Q: The target is a ubiquitin-like domain-containing protein from Actinomycetes: MSNAPDQQSEPGKPDQPGSTLEVTVLSPRHPDPVPFSFPNAMTVGEAAQIVADAFGYAPGTPTFKNAAGEVLDRGKPLRGEHVRDGDVLEFVDVGGGV

The starting binder is a nanobody, numbered sequentially along its chain: QVQLVESGGGSVQAGGSLRLSCAASGRTSYVLSTAWFRQAPGKERENVAVIRLSDGSAYYAESVKGRFTISRDNAKNTVYLQMNSLKPEDTAVYYCAAAPSPITSTVRESWFLYWGQGTQVTVSS

The predicted pose of the binder on its target:
Amino acid sequence: MSNAPDQQSEPGKPDQPGSTLEVTVLSPRHPDPVPFSFPNAMTVGEAAQIVADAFGYAPGTPTFKNAAGEVLDRGKPLRGEHVRDGDVLEFVDVGGGV
Amino acid sequence: QVQLVESGGGSVQAGGSLRLSCAASGRTSYVLSTAWFRQAPGKERENVAVIRLSDGSAYYAESVKGRFTISRDNAKNTVYLQMNSLKPEDTAVYYCAAAPSPITSTVRESWFLYWGQGTQVTVSS
Repeated sequence: MSNAPDQQSEPGKPDQPGSTLEVTVLSPRHPDPVPFSFPNAMTVGEAAQIVADAFGYAPGTPTFKNAAGEVLDRGKPLRGEHVRDGDVLEFVDVGGGV
Repeated sequence: QVQLVESGGGSVQAGGSLRLSCAASGRTSYVLSTAWFRQAPGKERENVAVIRLSDGSAYYAESVKGRFTISRDNAKNTVYLQMNSLKPEDTAVYYCAAAPSPITSTVRESWFLYWGQGTQVTVSS
């Protein structure tokens, strides 16, 4: 039976083909969620910096929160923080300005 | 950062053709989809076409299907809009815009984070 349409039916092992994650980023600076695609081996910090630059944030040490409210470790790959296709991430501008 | 520069705009009689170009420079590896939008005087800006750069899949607004073709040359970091059978209602400023995700169907303007300055297209009757 192939009628398992939810995201839970494809649990995460690293995706070899394409090697990318498609996520939706929420930010206080943007009224709408914005989809981004990142290499799954990219670090959280690198991905957050791309988002910060795209949204015009000042220099800082940005990261994300996942849907569970956990702040992701900037030093780990997105896949190492268990980010999956379709995840919603909240942009967090930690340490900026000080 | 990503810079987009449009060219190829101009004036043409109805029934004519124009080809617009959108050249991307800077950190172009973050550009995963490129779209053309247009804004006529007194109207809201609307999507005309979008192309996913990885495989060239393209999607069009209904008002331009069959007349406009979006294409890409990834080696030149350039996207084109071939506009045929032009009508006076195609008169607008045309913008190219880039998104950091592959677009598969429906387009929202807010997904496009990098924008060119626009090029005028005028179609006279």

A: All the structures and binding outcomes discussed here are computed rather than measured.

Q: With the starting design as the baseline, what does P100D+S101K do in CDR3?

A: Predicted binding is greatly reduced. In the baseline, the binder's Pro100 rests on target Phe36 and makes a backbone-to-backbone hydrogen bond with Ser37. The binder's Ser101 lies against target Pro35 and Phe36 and hydrogen-bonds to the Pro35 backbone. The mutant has no reliable pose. Charges may suit this largely nonpolar stretch of strand poorly, but neither replacement can be blamed alone.

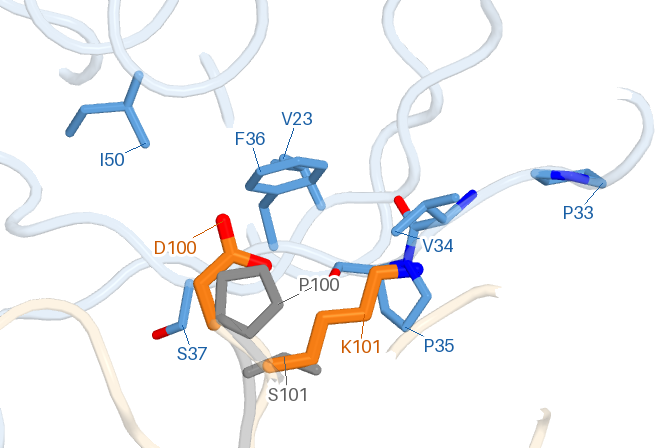
P100D+S101K is laid onto the baseline pose, with old side chains gray, new ones orange and target residues, including Pro35, Phe36 and Ser37, blue. Each close-up shows one of several predicted models, with close polar atoms joined by dashes; the description keeps to bonds found in a majority of the models.

Q: What about W111V, further along CDR3?

A: This replacement is predicted to be very harmful. The binder's Trp111 sits against target Pro35, and with valine the nanobody cannot be placed with confidence. Aromatic rings often stack well on proline, and valine probably offers too little surface to substitute.

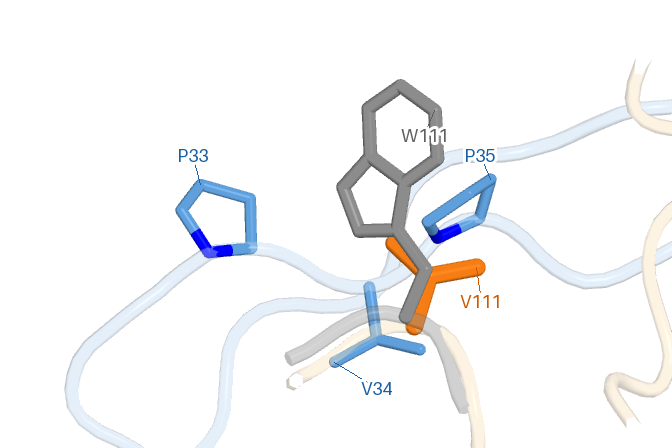
W111V is overlaid on the baseline pose beside target Pro33, Val34 and Pro35.

Q: How does P100S+L113D fare?

A: It sharply reduces predicted binding. The binder's Leu113, also in CDR3, nestles among target His30, Val34, Phe36, Ala54 and Phe55, where strand meets helix. The mutant yields no trustworthy complex. Burying aspartate in that mostly hydrophobic patch is likely to be costly, although removing Pro100 from target Phe36 may contribute too.

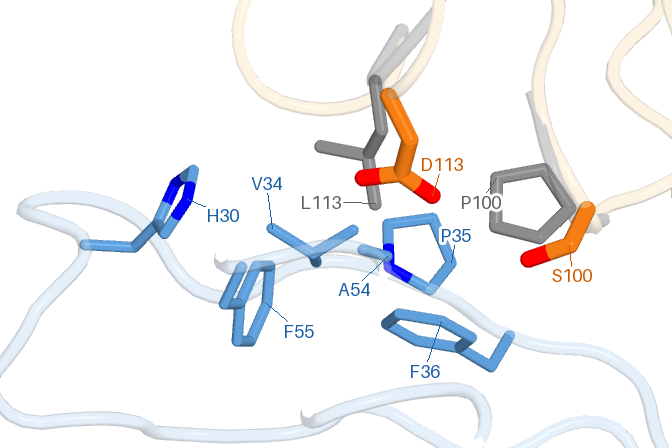
P100S+L113D is laid onto the baseline pose near target Val34, Phe36, Ala54 and Phe55.

Q: And P100W on its own?

A: Predicted binding is improved, and this mutant becomes the baseline. The binder's Trp100 keeps proline's contact with target Phe36 and the backbone hydrogen bond with Ser37, while also reaching Ala54 on the helix. Elsewhere, binder Tyr30 now touches target Met42, and binder Tyr114 hydrogen-bonds to the backbone of target Ala54. The larger ring plausibly helps by spanning strand and helix.

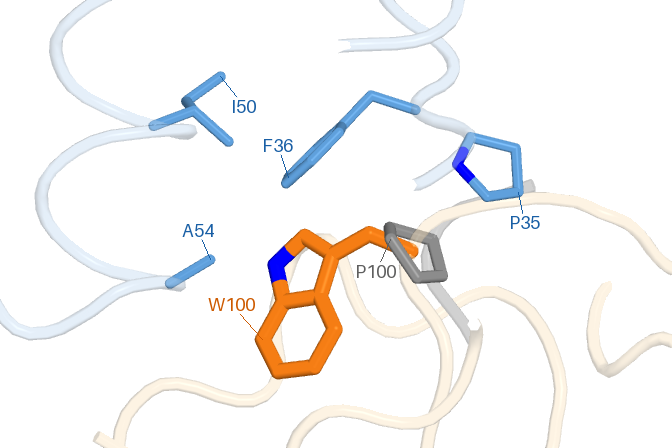
P100W is shown with target Pro35, Phe36, Ile50 and Ala54.

Q: What happens with L113F?

A: It is predicted to be strongly harmful. The binder's Leu113 contacts target His30, Val34, Ala54 and Phe55 in this baseline, whereas phenylalanine leaves the binding mode uncertain. Being hydrophobic seems insufficient here, and a rigid ring may be too bulky for the space.

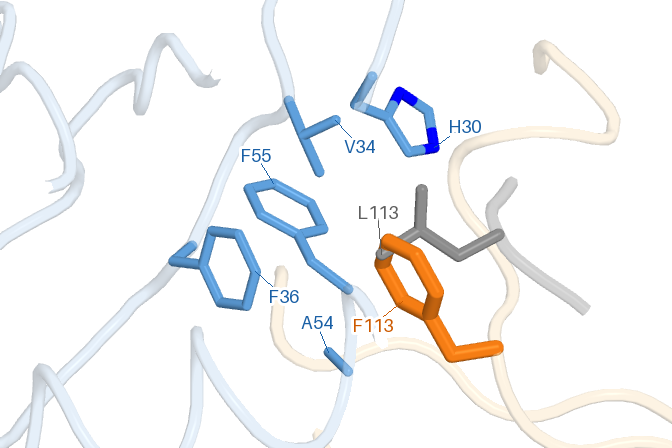
L113F appears among target His30, Val34, Phe36, Ala54 and Phe55.

Q: How does W100V compare with the baseline?

A: Predicted binding is much reduced. The binder's Trp100 covers target Phe36 and Ala54 and pairs with the Ser37 backbone, but no dependable pose emerges with valine. A short, branched side chain probably cannot cover the same surface.

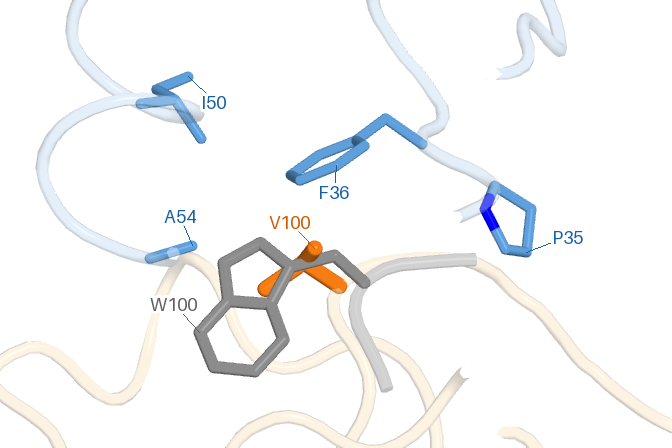
W100V is shown beside target Pro35, Phe36, Ile50 and Ala54.

Q: What does S29L+T104G do?

A: The pair is predicted to be helpful, and both replacements join Trp100 in the baseline. Neither binder position, 29 in CDR1 or 104 in CDR3, touches the target consistently before or after, and binder Ser110 loses a hydrogen bond to target Asp32. The contacts do not explain the gain. An effect on loop shape is possible, but neither replacement can take the credit alone.

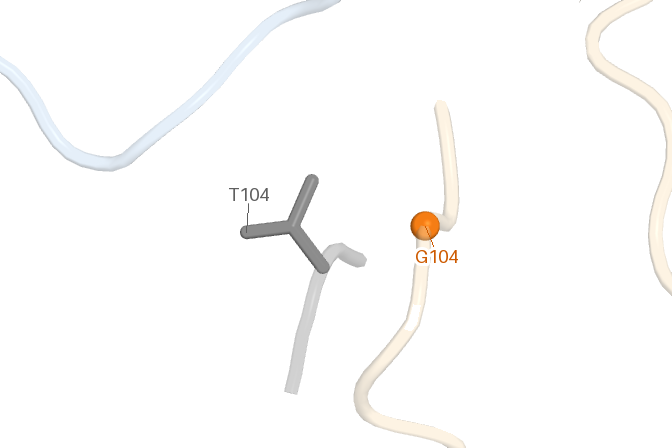
T104G is shown with no target residue near enough to draw.

Q: What about S110G in CDR3?

A: Predicted binding is essentially unchanged, and the baseline keeps serine. The binder's Ser110 leans on target Asp32 and uses its backbone to hydrogen-bond to His30. Glycine retains that bond but gives up the Asp32 contact as the pose shifts, suggesting that the serine side chain adds little.

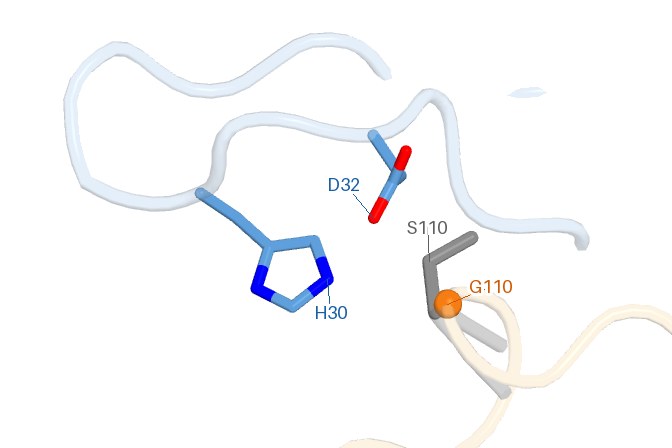
S110G is shown with target His30 and Asp32.

Q: Over in CDR2, what is the effect of S57Y?

A: It reduces predicted binding. The binder's Ser57 has no lasting target contact, and tyrosine only grazes target Ser9. Binder Tyr59 gains a hydrogen bond to the Ser9 backbone, while binder Ser110 loses its backbone bond to target His30. These new contacts near the target's N-terminus apparently offer too little to pay for the replacement.

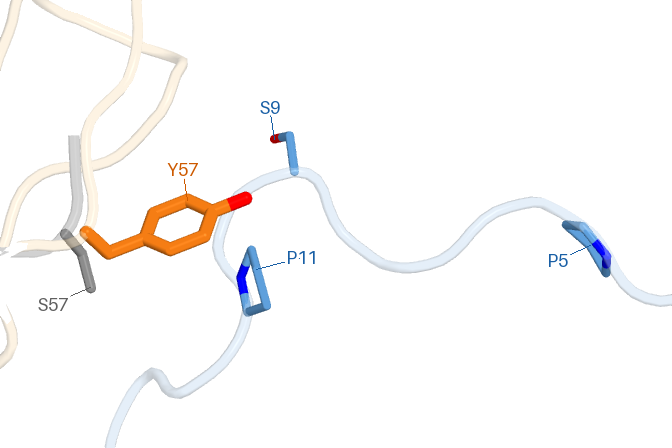
S57Y appears with target Pro5, Ser9 and Pro11.

Q: How does Y30R+L113F turn out?

A: This mutant is predicted to be very harmful. In the baseline, Tyr30 in the binder's CDR1 lies against target Pro39, Met42 and Ile50, while binder Leu113 occupies its patch between strand and helix. With both replaced, there is no convincing pose. L113F alone is highly damaging in an earlier baseline, so it could account for the result without any effect from arginine.

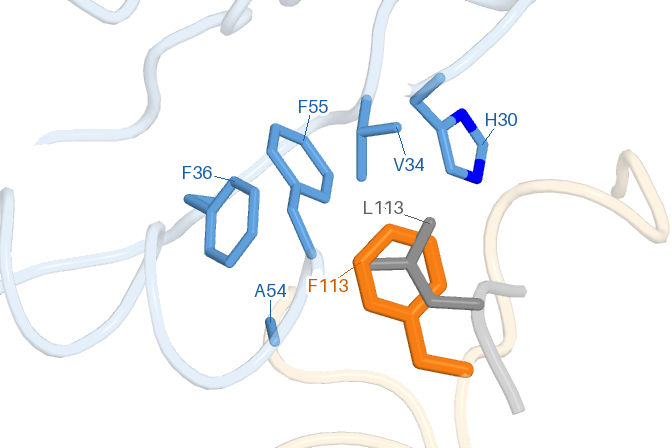
The L113F replacement is shown with target His30, Val34, Phe36, Ala54 and Phe55.

Q: And W100F?

A: It is predicted to be harmless, with no clear gain, so Trp100 stays. The binder's Phe100 touches target Phe36 and Ala54 as tryptophan does and keeps the backbone bond with Ser37, although binder Ser110 loses its backbone bond to target His30. Set beside valine and proline, this suggests that an aromatic ring matters more than tryptophan specifically.

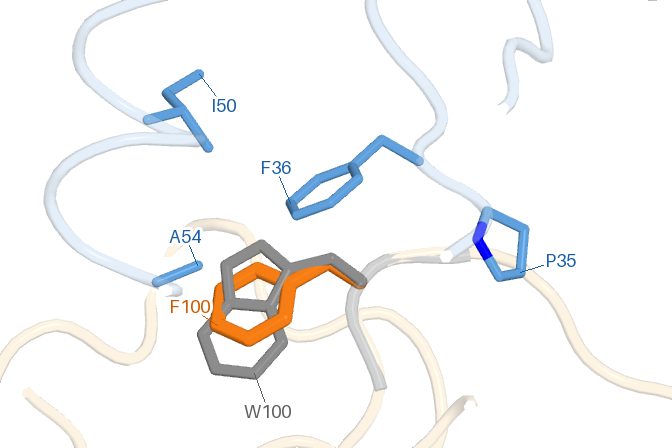
W100F is shown next to target Pro35, Phe36, Ile50 and Ala54.

Q: What does S57Q do?

A: Predicted binding is reduced. Neither serine nor glutamine at binder position 57 makes a stable contact with the target. Over in CDR3, Ser110 regains its hydrogen bond to target Asp32, while Ser101 loses one to target Glu22. The effect may be indirect, and the contacts give no clear reason for it.

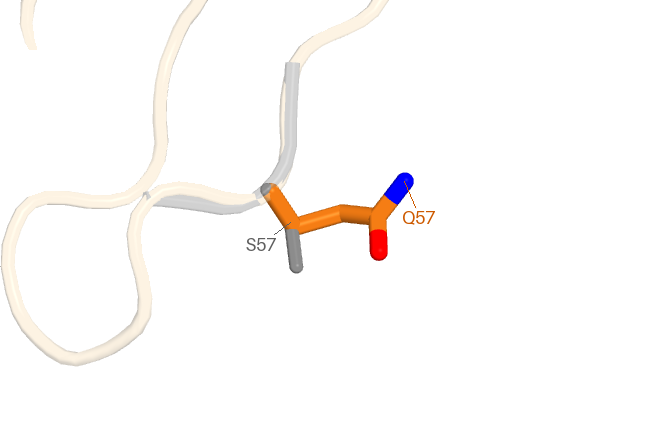
S57Q is shown with the old binder laid onto the new pose and no target residue close enough to draw.

Q: How does W111L fare?

A: A large drop in binding is predicted. The binder's Trp111 rests on target Pro35, and the leucine mutant cannot be reliably positioned. Since valine behaves the same way, this proline seems to call for a broad, flat partner, which neither aliphatic side chain supplies.

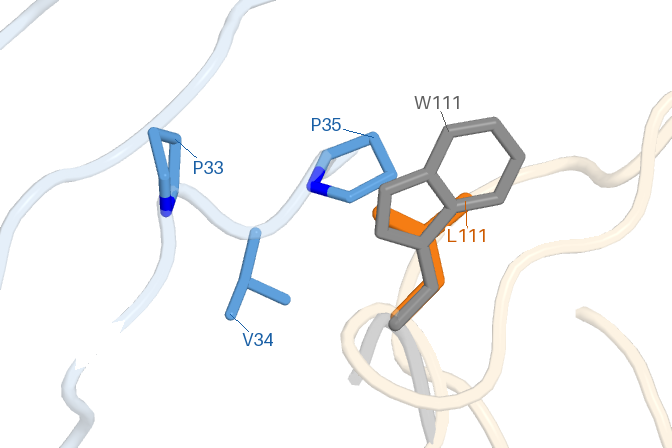
W111L is overlaid on the baseline pose near target Pro33, Val34 and Pro35.

Q: What about W100P, which restores the starting residue?

A: The reversal is predicted to be highly harmful. The binder's Pro100 still touches target Phe36 and pairs with the Ser37 backbone, but it does not reach Ala54, and the pose moves. Binder Arg27 loses contact with target Asp53, Tyr30 parts from target Met42, and Ser101 loses its hydrogen bond to target Glu22, although Ser110 gains one to target Asp32. The aromatic ring may therefore help seat the wider interface.

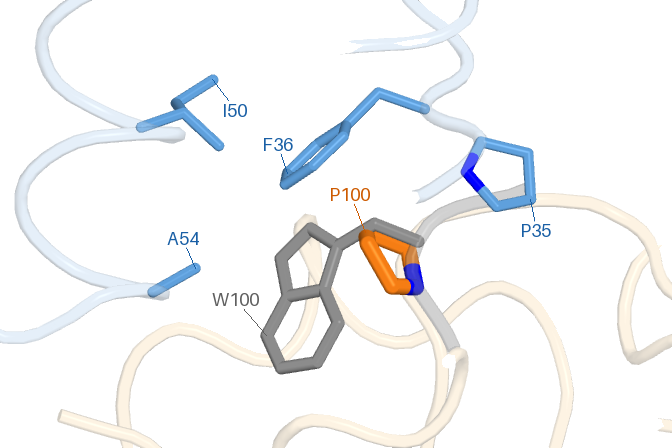
W100P is shown with target Pro35, Phe36, Ile50 and Ala54.

Q: What happens with L113N?

A: Predicted binding is severely reduced. Where the binder's Leu113 fits against target His30, Val34, Ala54 and Phe55, asparagine gives no credible arrangement. It is roughly leucine's size, but its amide probably sheds water without finding good partners. Together with the phenylalanine result, this suggests that both shape and hydrophobicity matter.

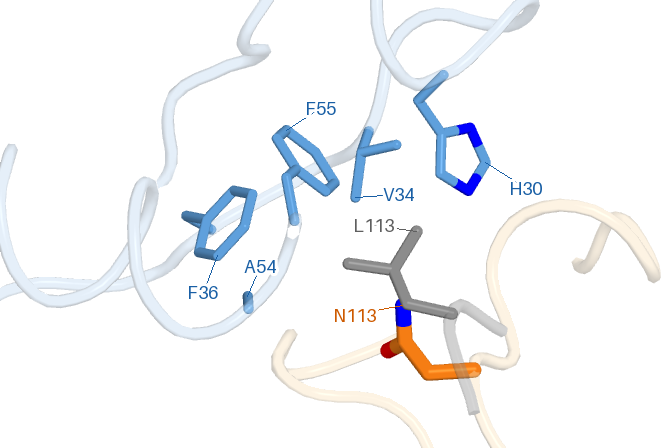
L113N appears among target His30, Val34, Phe36, Ala54 and Phe55.

Q: And the combination Y30R+S57M?

A: It is predicted to be harmful. The binder's Tyr30 covers target Pro39, Met42 and Ile50, whereas arginine retains only Ile50 in a shifted pose. Binder Met57, like serine, has no persistent target contact. Lost nonpolar packing is a plausible cause, but other replacements at position 57 are harmful by themselves, so the blame cannot be assigned.

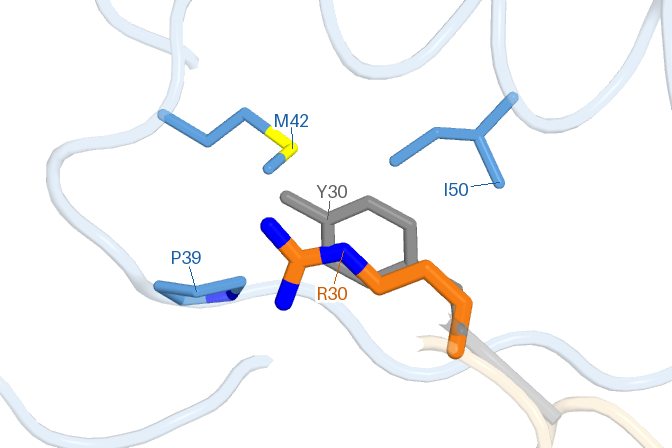
The Y30R replacement is shown with target Pro39, Met42 and Ile50.

Q: What is the effect of Y114Q in CDR3?

A: Predicted binding is greatly improved, and the mutant becomes the baseline. The binder's Tyr114 presses against target Ala54 and hydrogen-bonds to its backbone, while glutamine keeps the bond without the packing. Binder Leu113 gains contact with target Phe36, Ser110 regains its hydrogen bond to target Asp32, and Ser101 loses its bond to target Glu22. That same exchange of hydrogen bonds occurs with the harmful S57Q, so it is unlikely to explain the gain. Perhaps the slimmer glutamine lets neighboring Leu113 settle more fully into its patch.

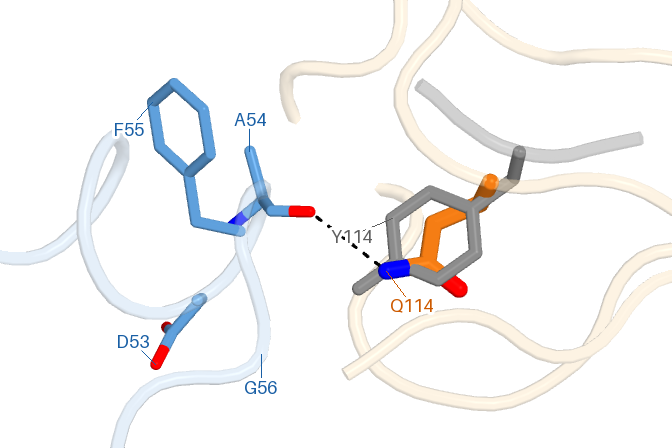
Y114Q is shown with target Asp53, Ala54, Phe55 and Gly56.

Q: Which design is best overall?

A: The one carrying S29L+P100W+T104G+Y114Q. Its predicted binding is greatly improved over the start, and its interface is modelled with confidence.

Its sequence is: QVQLVESGGGSVQAGGSLRLSCAASGRTLYVLSTAWFRQAPGKERENVAVIRLSDGSAYYAESVKGRFTISRDNAKNTVYLQMNSLKPEDTAVYYCAAAWSPIGSTVRESWFLQWGQGTQVTVSS

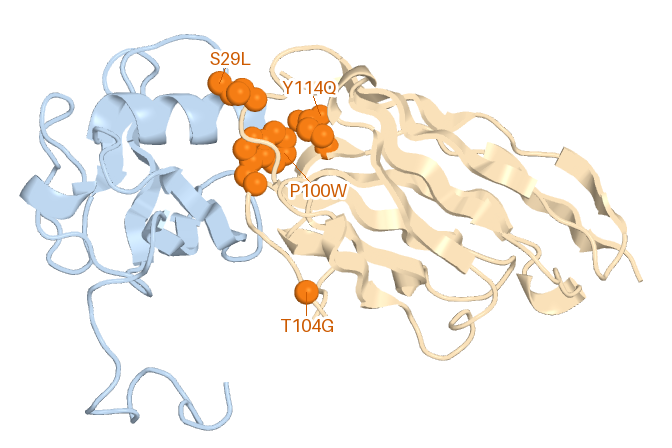
The whole final complex is shown with the target pale blue, the binder pale orange and the side chains that differ from the start as orange spheres.

Q: What does this target want from a binder?

A: The predictions favor a CDR3 that covers the target's strand from Val34 to Ser37 and the adjacent helix at Ala54 and Phe55. Binder position 100 does best with tryptophan or phenylalanine, spanning target Phe36 and Ala54 while its backbone pairs with Ser37. Position 111 favors tryptophan against target Pro35, and position 113 favors leucine between strand and helix. At position 114, glutamine is much preferred to tyrosine as a partner for the target's Ala54 backbone.

Around this core, binder Ser101 lies on target Pro35 and Phe36, Tyr30 covers target Pro39, Met42 and Ile50, Leu32 touches target Ser37, and Arg27 forms a salt bridge with target Asp53. The binder's Leu29 and Gly104 are favored as a pair, for reasons that remain unclear, and position 110 tolerates glycine.

The predictions argue against valine or proline at binder position 100, valine or leucine at 111, phenylalanine or asparagine at 113, and larger side chains in place of Ser57. Charges at 30, 100, 101 and 113 also look unfavorable, although that evidence comes only from combined replacements.